# Tuning a nanobody against a DUF1292 domain-containing protein

The target is a DUF1292 domain-containing protein from Bacteroidota: MNEVFVKKYWEEEEVLFYIHFQNGTAVAQIEISAEGKLFLSVDGPGDENAMLYDQPLSDLDLEEEDFISKEEFEEVWSEKG

The starting nanobody, numbered sequentially like the target: EVQLVESGGGLVQAGGSLRLSCVASGIDMIGYLLAWYRQPPGNERDWVATIYDDNPKYADSVKGRFTVSRDNAKNTLYLQMNSLEPEDTATYYCWDYENQIWGQGTLVTVSS

Backbone model:
Amino acid sequence: MNEVFVKKYWEEEEVLFYIHFQNGTAVAQIEISAEGKLFLSVDGPGDENAMLYDQPLSDLDLEEEDFISKEEFEEVWSEKG
Amino acid sequence: EVQLVESGGGLVQAGGSLRLSCVASGIDMIGYLLAWYRQPPGNERDWVATIYDDNPKYADSVKGRFTVSRDNAKNTLYLQMNSLEPEDTATYYCWDYENQIWGQGTLVTVSS
């Protein structure tokens, strides 16, 4: 099981994304914007206005600094309550 | 407690320059995503610029005229605004994505 955690700002959306990939597929996601924080997961209740990132990890144009630890992701994830 | 305080606004003639400051307290600016937004009179807040991991990003309307930067020792975010136009008139706000905190704003008025 390859686990990868990403923190990346998409200025076109004005959103800071945190994404958890398992074997290259997104399984959890946090979206932070001026509208608030949104938490998504494959097992979650879903949100009609948002969905998990639907492309492979390899399709992202990532830099070294975009990779974060599991602990950092989980700290932010715990805010969902 | 996280606080953001903007300053440096004022009245300036078209073509002029101003530098805005946003002093942060309660966080070390390193590792946090901070942005400038602006609200023209009677309009919604619009994104202006963000600095993420020392990589600045700009709205198309300000590219080439505005520069965002930070001084980590002073825990301060800057917005250098050059070649100001009347449409740049707005209250400028500092925004912290992770803490969901706005500053109180600083008014910039650009006269023709």

All structures here are computed, and every gain, loss or tie in binding is a prediction rather than a measurement.

## 1. What do G31A and Y97I do?

In the starting design, our first template, G31 in CDR1 grazes target K7. Y97 in CDR3 hydrogen-bonds to target Y9 and packs against Y9, I32 and S33. The candidate ranks far lower, with no reliable pose. Isoleucine lacks tyrosine's ring and hydroxyl, a plausible cause, though G31A may contribute.

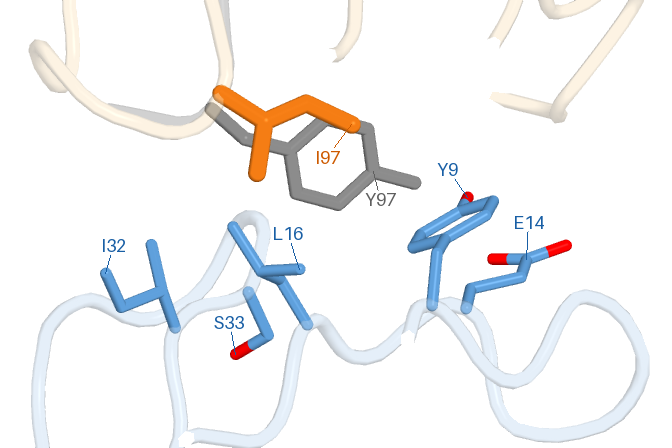
Y97I beside target Y9, I32 and S33, with the old side chain gray, the new one orange and the target blue. Throughout, dashed lines are the polar contacts of just the one model drawn; only those that persist from model to model count as bonds in the text.

## 2. How do Y52D and Y97N fare?

Both mutations replace tyrosines that touch target Y9; Y52, in CDR2, also hydrogen-bonds to the backbone of target K7. The calculation strongly disfavors the pair and cannot place the nanobody confidently. Short polar side chains probably cannot replace the rings' packing.

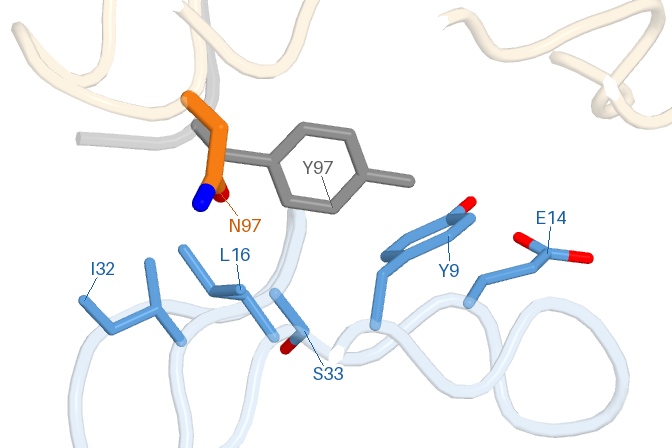
Y97N overlaid on the template's pose, near target Y9, I32 and S33.

## 3. What about Y52R alone?

This mutation again removes the ring resting on target Y9. It ranks better and becomes the template. Arginine keeps the hydrogen bond to the target's K7 backbone, adds one to the E65 backbone and forms a salt bridge with D66. A long, positive side chain seems to suit this acidic patch.

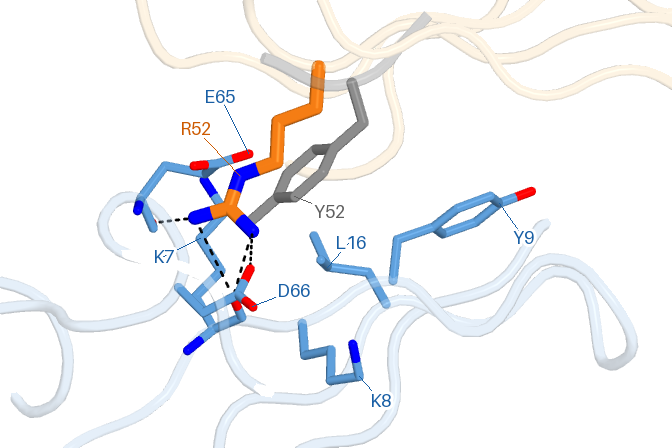
Y52R with target K7, Y9, E65 and D66.

## 4. How do polar residues do at 33 and 50?

L33K replaces a CDR1 leucine lying against target Y9 and L16, while T50N replaces a CDR2 threonine that packs and hydrogen-bonds with Y9. The candidate ranks much worse and has no dependable pose. Burying a charge against hydrophobic residues is probably costly, but either mutation could be responsible.

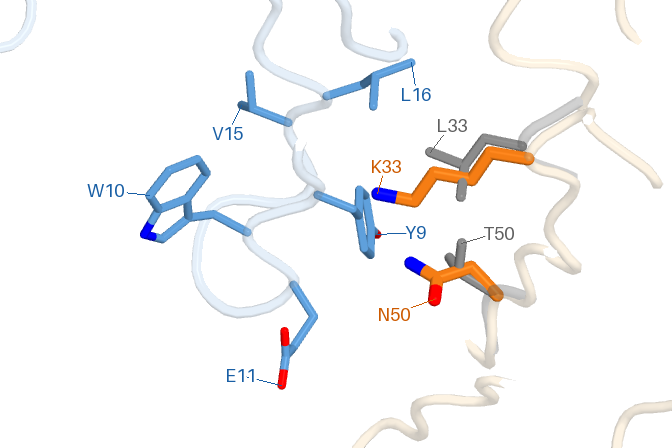
L33K and T50N overlaid on the template's pose, near target Y9 and L16.

## 5. What follows from changing CDR2 and CDR3 together?

R52N and K57V remove the partners of target D66 and E11. W95P replaces a tryptophan on target A34, and Y97V the tyrosine on Y9. The ranking drops sharply, and no convincing complex emerges. Lost salt bridges, lost aromatic packing and a backbone constrained by proline are all possible causes.

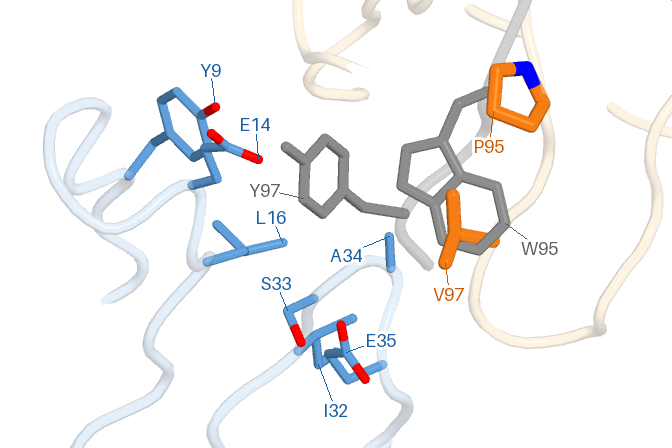
Y97V and W95P overlaid on the template's pose, near target Y9, I32 and A34.

## 6. What does proline do at 31?

G31P changes a glycine whose backbone now hydrogen-bonds to target K7. This candidate ranks far lower, with its placement uncertain. Proline allows few of glycine's backbone angles, so it may distort CDR1.

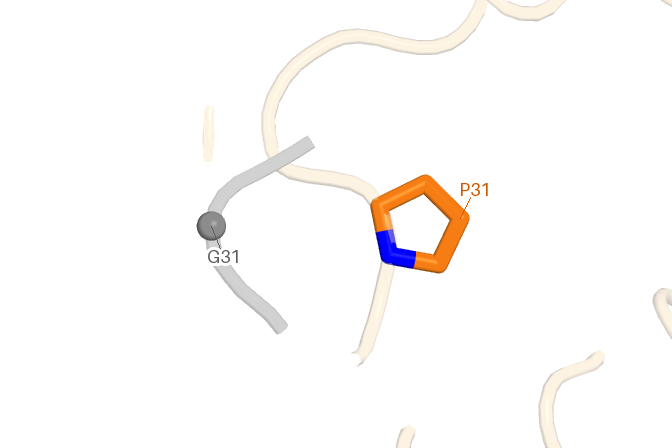
G31P overlaid on the template's pose, with no target residue close enough to draw.

## 7. How does methionine compare with tyrosine at 97?

Y97M alone replaces the ring that meets target Y9, I32 and S33. It is heavily disfavored by the calculation, which finds no trustworthy pose. Hydrophobicity alone appears insufficient here: the flat ring, its hydroxyl or both probably matter.

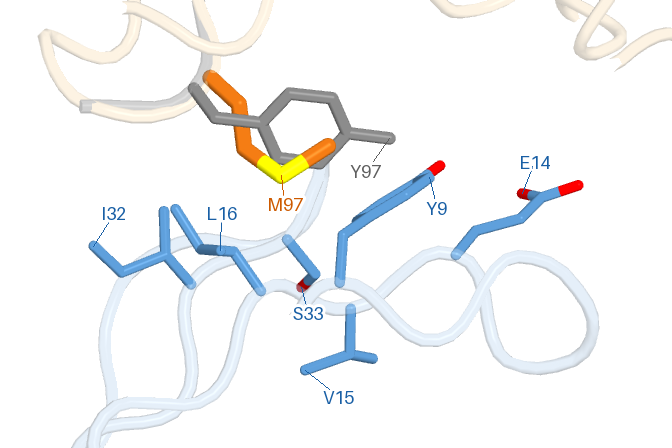
Y97M beside target Y9, I32 and S33.

## 8. What do L33V and N55R bring?

L33 covers target Y9 and L16, while N55 in CDR2 only brushes target E65. The pair ranks higher and is carried forward. V33 retains the L16 contact, R55 forms salt bridges with target E63 and D66, and binder Y97 gains a hydrogen bond to the target's E14 backbone. The added charge pairing is an attractive explanation, but the smaller valine may help too.

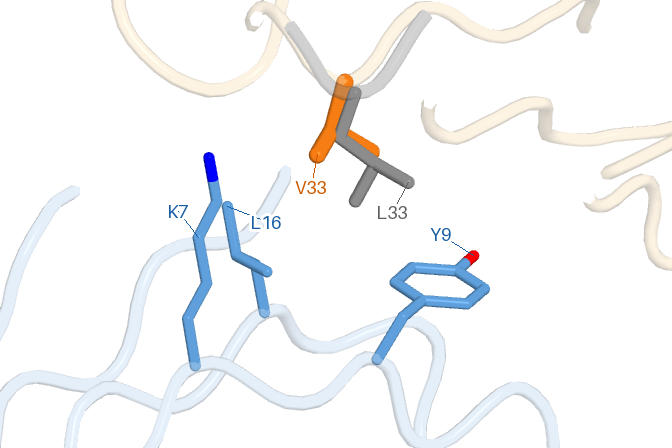
L33V with target K7, Y9 and L16.

## 9. How does arginine fare at 31 and 98?

G31R replaces the glycine beside target K7. E98R reverses the charge of a CDR3 glutamate that pairs with K7, rests on L16 and makes a backbone hydrogen bond to K37. Together they rank far worse, without a credible pose. Both put positive charge near target K7, so repulsion is a likely factor.

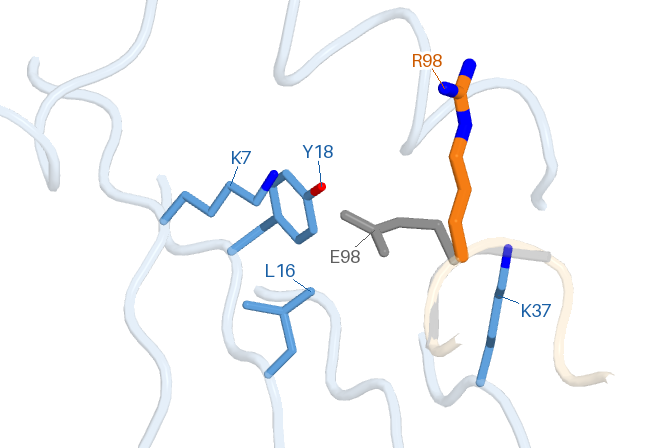
E98R overlaid on the template's pose, near target K7, L16 and K37.

## 10. What happens with R52W, R55K, E98Q and Q100T?

R52 and R55 pair with the target's acidic patch, and E98 with its K7. Q100, in CDR3, hydrogen-bonds to the target backbone at S33 and G36. The calculation strongly disfavors the set and leaves the pose unresolved. Neutralizing 52 and 98 removes salt bridges and threonine shortens the reach at 100, but their effects cannot be separated.

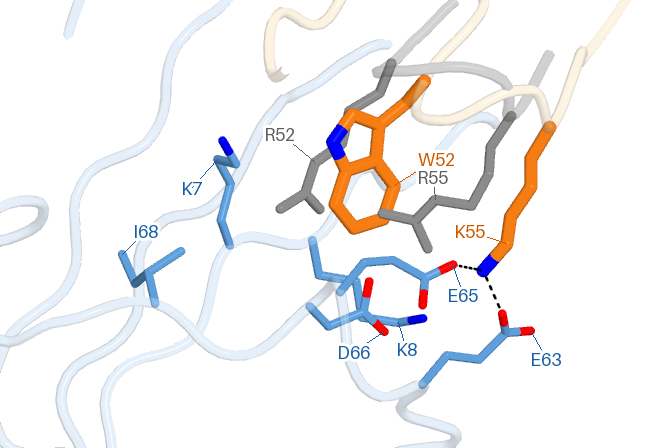
R52W and R55K near target K7, E63, E65 and D66.

## 11. What happens with M29I, I30A, R52K and K57Y?

M29 and I30 in CDR1 have no lasting target contact. R52 pairs with target D66 but sits near the like-charged K7, and K57 pairs with target E11. The candidate ranks better and takes over as template.

K52 keeps the D66 salt bridge and K7 backbone bond while reaching target L16, and Y57 packs on target Y9 and E11. The binder's framework shifts too: W47 meets Y9, and Y37 trades its E14 hydrogen bond for contact with A34. Binder G31 loses its bond to K7, and R55 its bridge to D66. Fuller packing around target Y9 may outweigh these losses, though no single mutation can be credited.

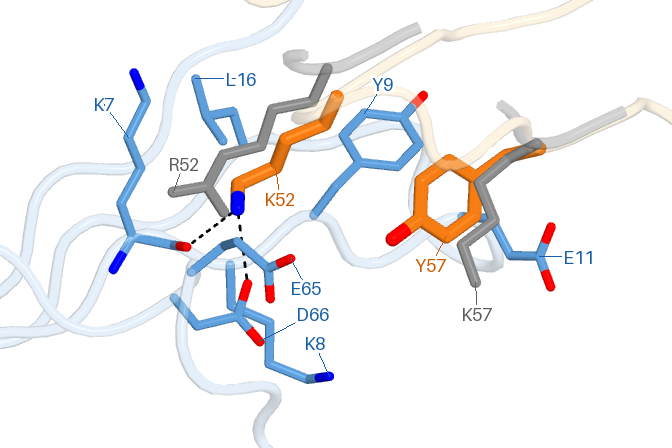
R52K and K57Y with target K7, Y9, E11, L16 and D66.

## 12. How does leucine compare with tryptophan at 95?

W95L shrinks the side chain lying on target A34. The ranking is essentially unchanged, and the template keeps W95. Leucine still covers A34, suggesting that a smaller hydrophobic group suffices. Binder E98 gains a hydrogen bond to target Y18, while Y97 loses touch with target E14 and L16.

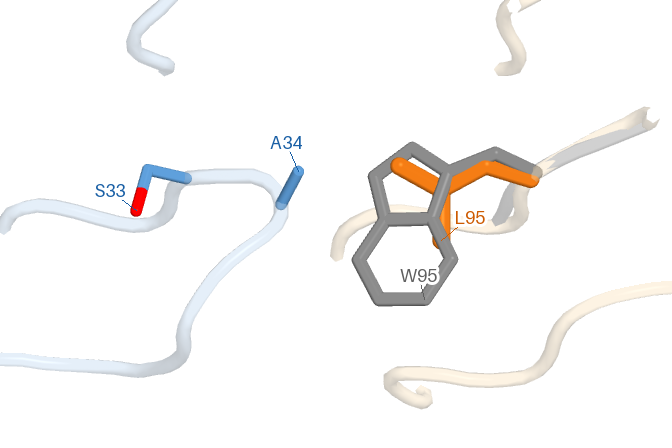
W95L with target S33 and A34.

## 13. What comes of T50I, D53E, Y58T and Y97W?

T50 and Y97 both hydrogen-bond to target Y9. In CDR2, D53 rests on target E65 and Y58 skims E11. This combination ranks much lower, and no pose is reliable. Losing the hydroxyls that bond to Y9 is a likely cause, and tryptophan may be too bulky.

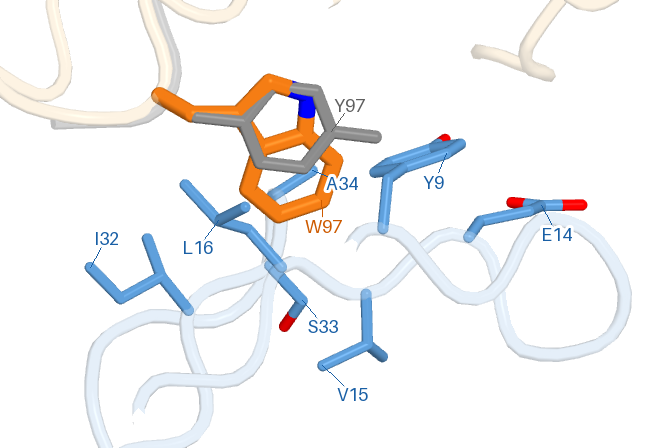
Y97W overlaid on the template's pose, near target Y9, E14, L16 and I32.

## 14. What does D53E do by itself?

D53 touches target E65 and lies near the like-charged D66. Lengthening it ranks about level, so the template stands. Glutamate still touches E65 and no longer sits close to D66, but remains an acid beside an acidic patch. The tie suggests that candidate 13's drop came from its other mutations.

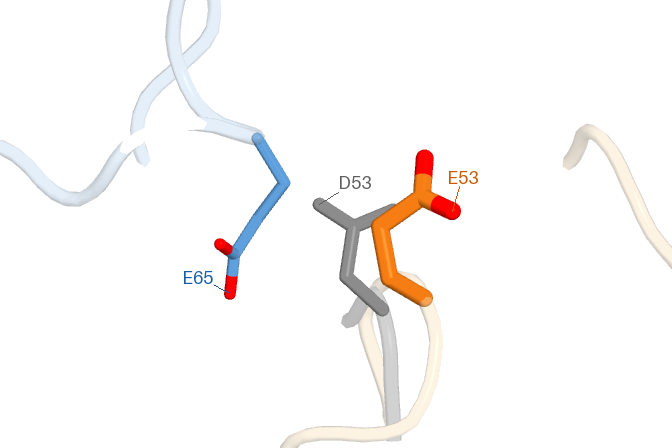
D53E with target E65.

## 15. What does an extra carbon do at 33?

V33I enlarges the valine that packs against target L16. It ranks worse. Isoleucine touches target K7 as well as L16, but binder E98 loses its own L16 contact, which hints at crowding.

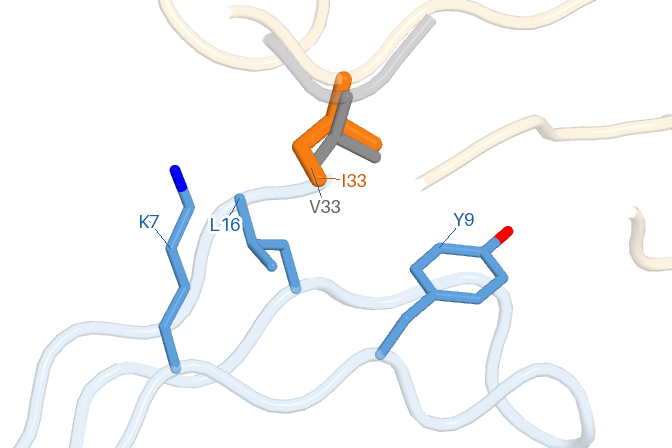
V33I with target K7, Y9 and L16.

## 16. How does tyrosine compare with lysine at 52?

K52Y restores the starting residue in place of the lysine that pairs with target D66 and touches K7 and L16. The calculation disfavors it. Tyrosine keeps the K7 backbone bond and packs on target Y9, but offers D66 only a hydrogen bond, and binder R55 switches from E63 to D66. As in candidate 3, positive charge seems preferable here.

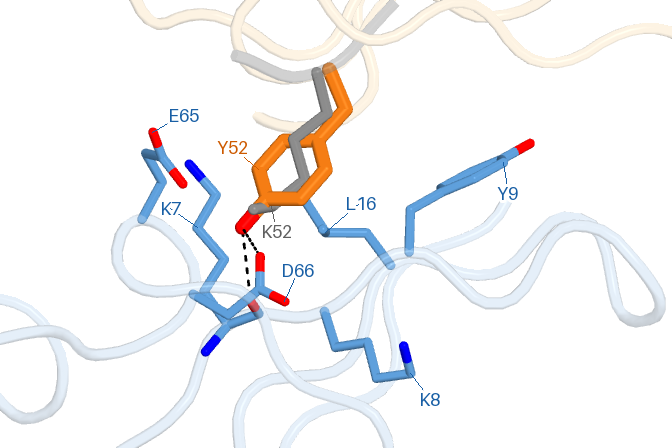
K52Y with target K7, Y9, L16 and D66.

## 17. What does proline do at 58?

Y58P replaces a tyrosine that hardly reaches target E11. The candidate ranks much the same and is not adopted. Proline makes no persistent target contact, so this side chain probably contributes little.

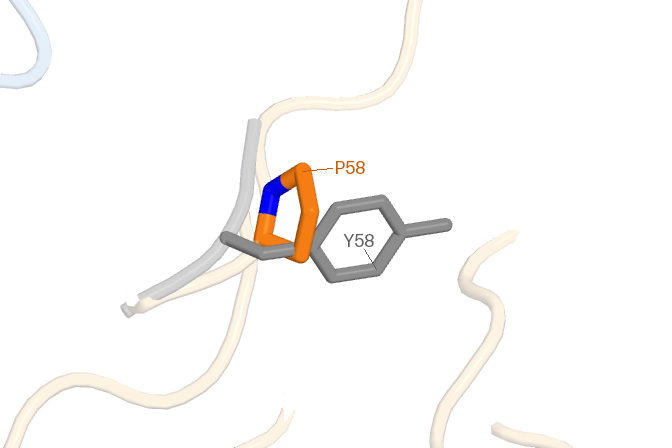
Y58P, with no target residue close enough to draw.

## 18. What comes of K52Y, Y57K, E98N and Q100G?

K52 and E98 form salt bridges with target D66 and K7. Y57 covers target Y9 and E11, and Q100 holds the S33 backbone while lying against G36 and K37. The candidate ranks far worse, with no settled pose. K52Y alone costs less, so the other mutations probably add to the damage.

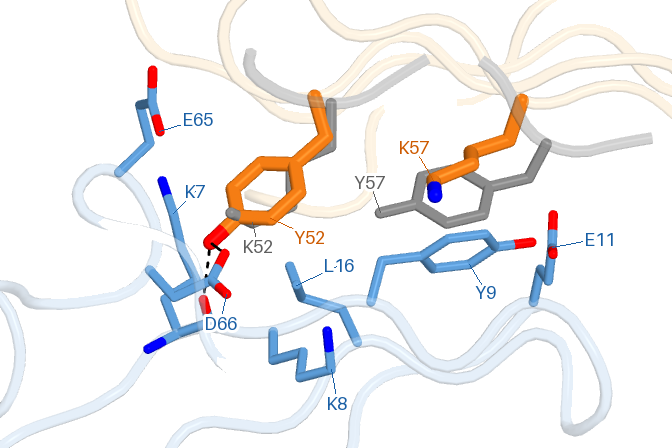
K52Y and Y57K near target K7, Y9, E11 and D66.

## What does this target want from a binder?

The best design is candidate 11, which ranks far higher than the start and carries M29I, I30A, L33V, Y52K, N55R and K57Y: EVQLVESGGGLVQAGGSLRLSCVASGIDIAGYVLAWYRQPPGNERDWVATIKDDRPYYADSVKGRFTVSRDNAKNTLYLQMNSLEPEDTATYYCWDYENQIWGQGTLVTVSS

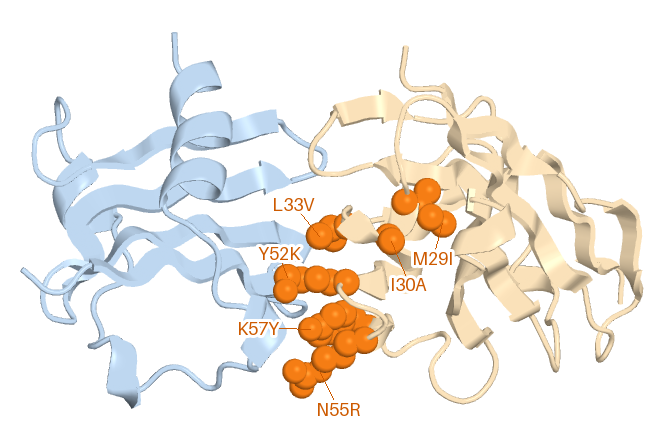
The final complex, with the target pale blue, the binder pale orange and side chains that differ from the start as orange spheres.

The predictions favor surrounding target Y9 with the binder's W47, T50, Y57 and Y97. Tyrosine at 97 has the strongest support: every candidate replacing it loses its confident pose, including Y97M alone.

They also favor matching charge locally, with lysine or arginine at binder position 52 for target D66. The best design adds R55 for target E63 and keeps E98 for target K7 and Q100 for the S33 backbone, though those positions were only changed in groups.

Against target L16, the calculation prefers valine to isoleucine at binder position 33. It tolerates leucine at 95, glutamate at 53 and proline at 58. It argues against proline at 31, removing the positive charge at 52 and replacing Y97, and, less certainly, against lysine at 33 or arginine facing target K7 from position 98.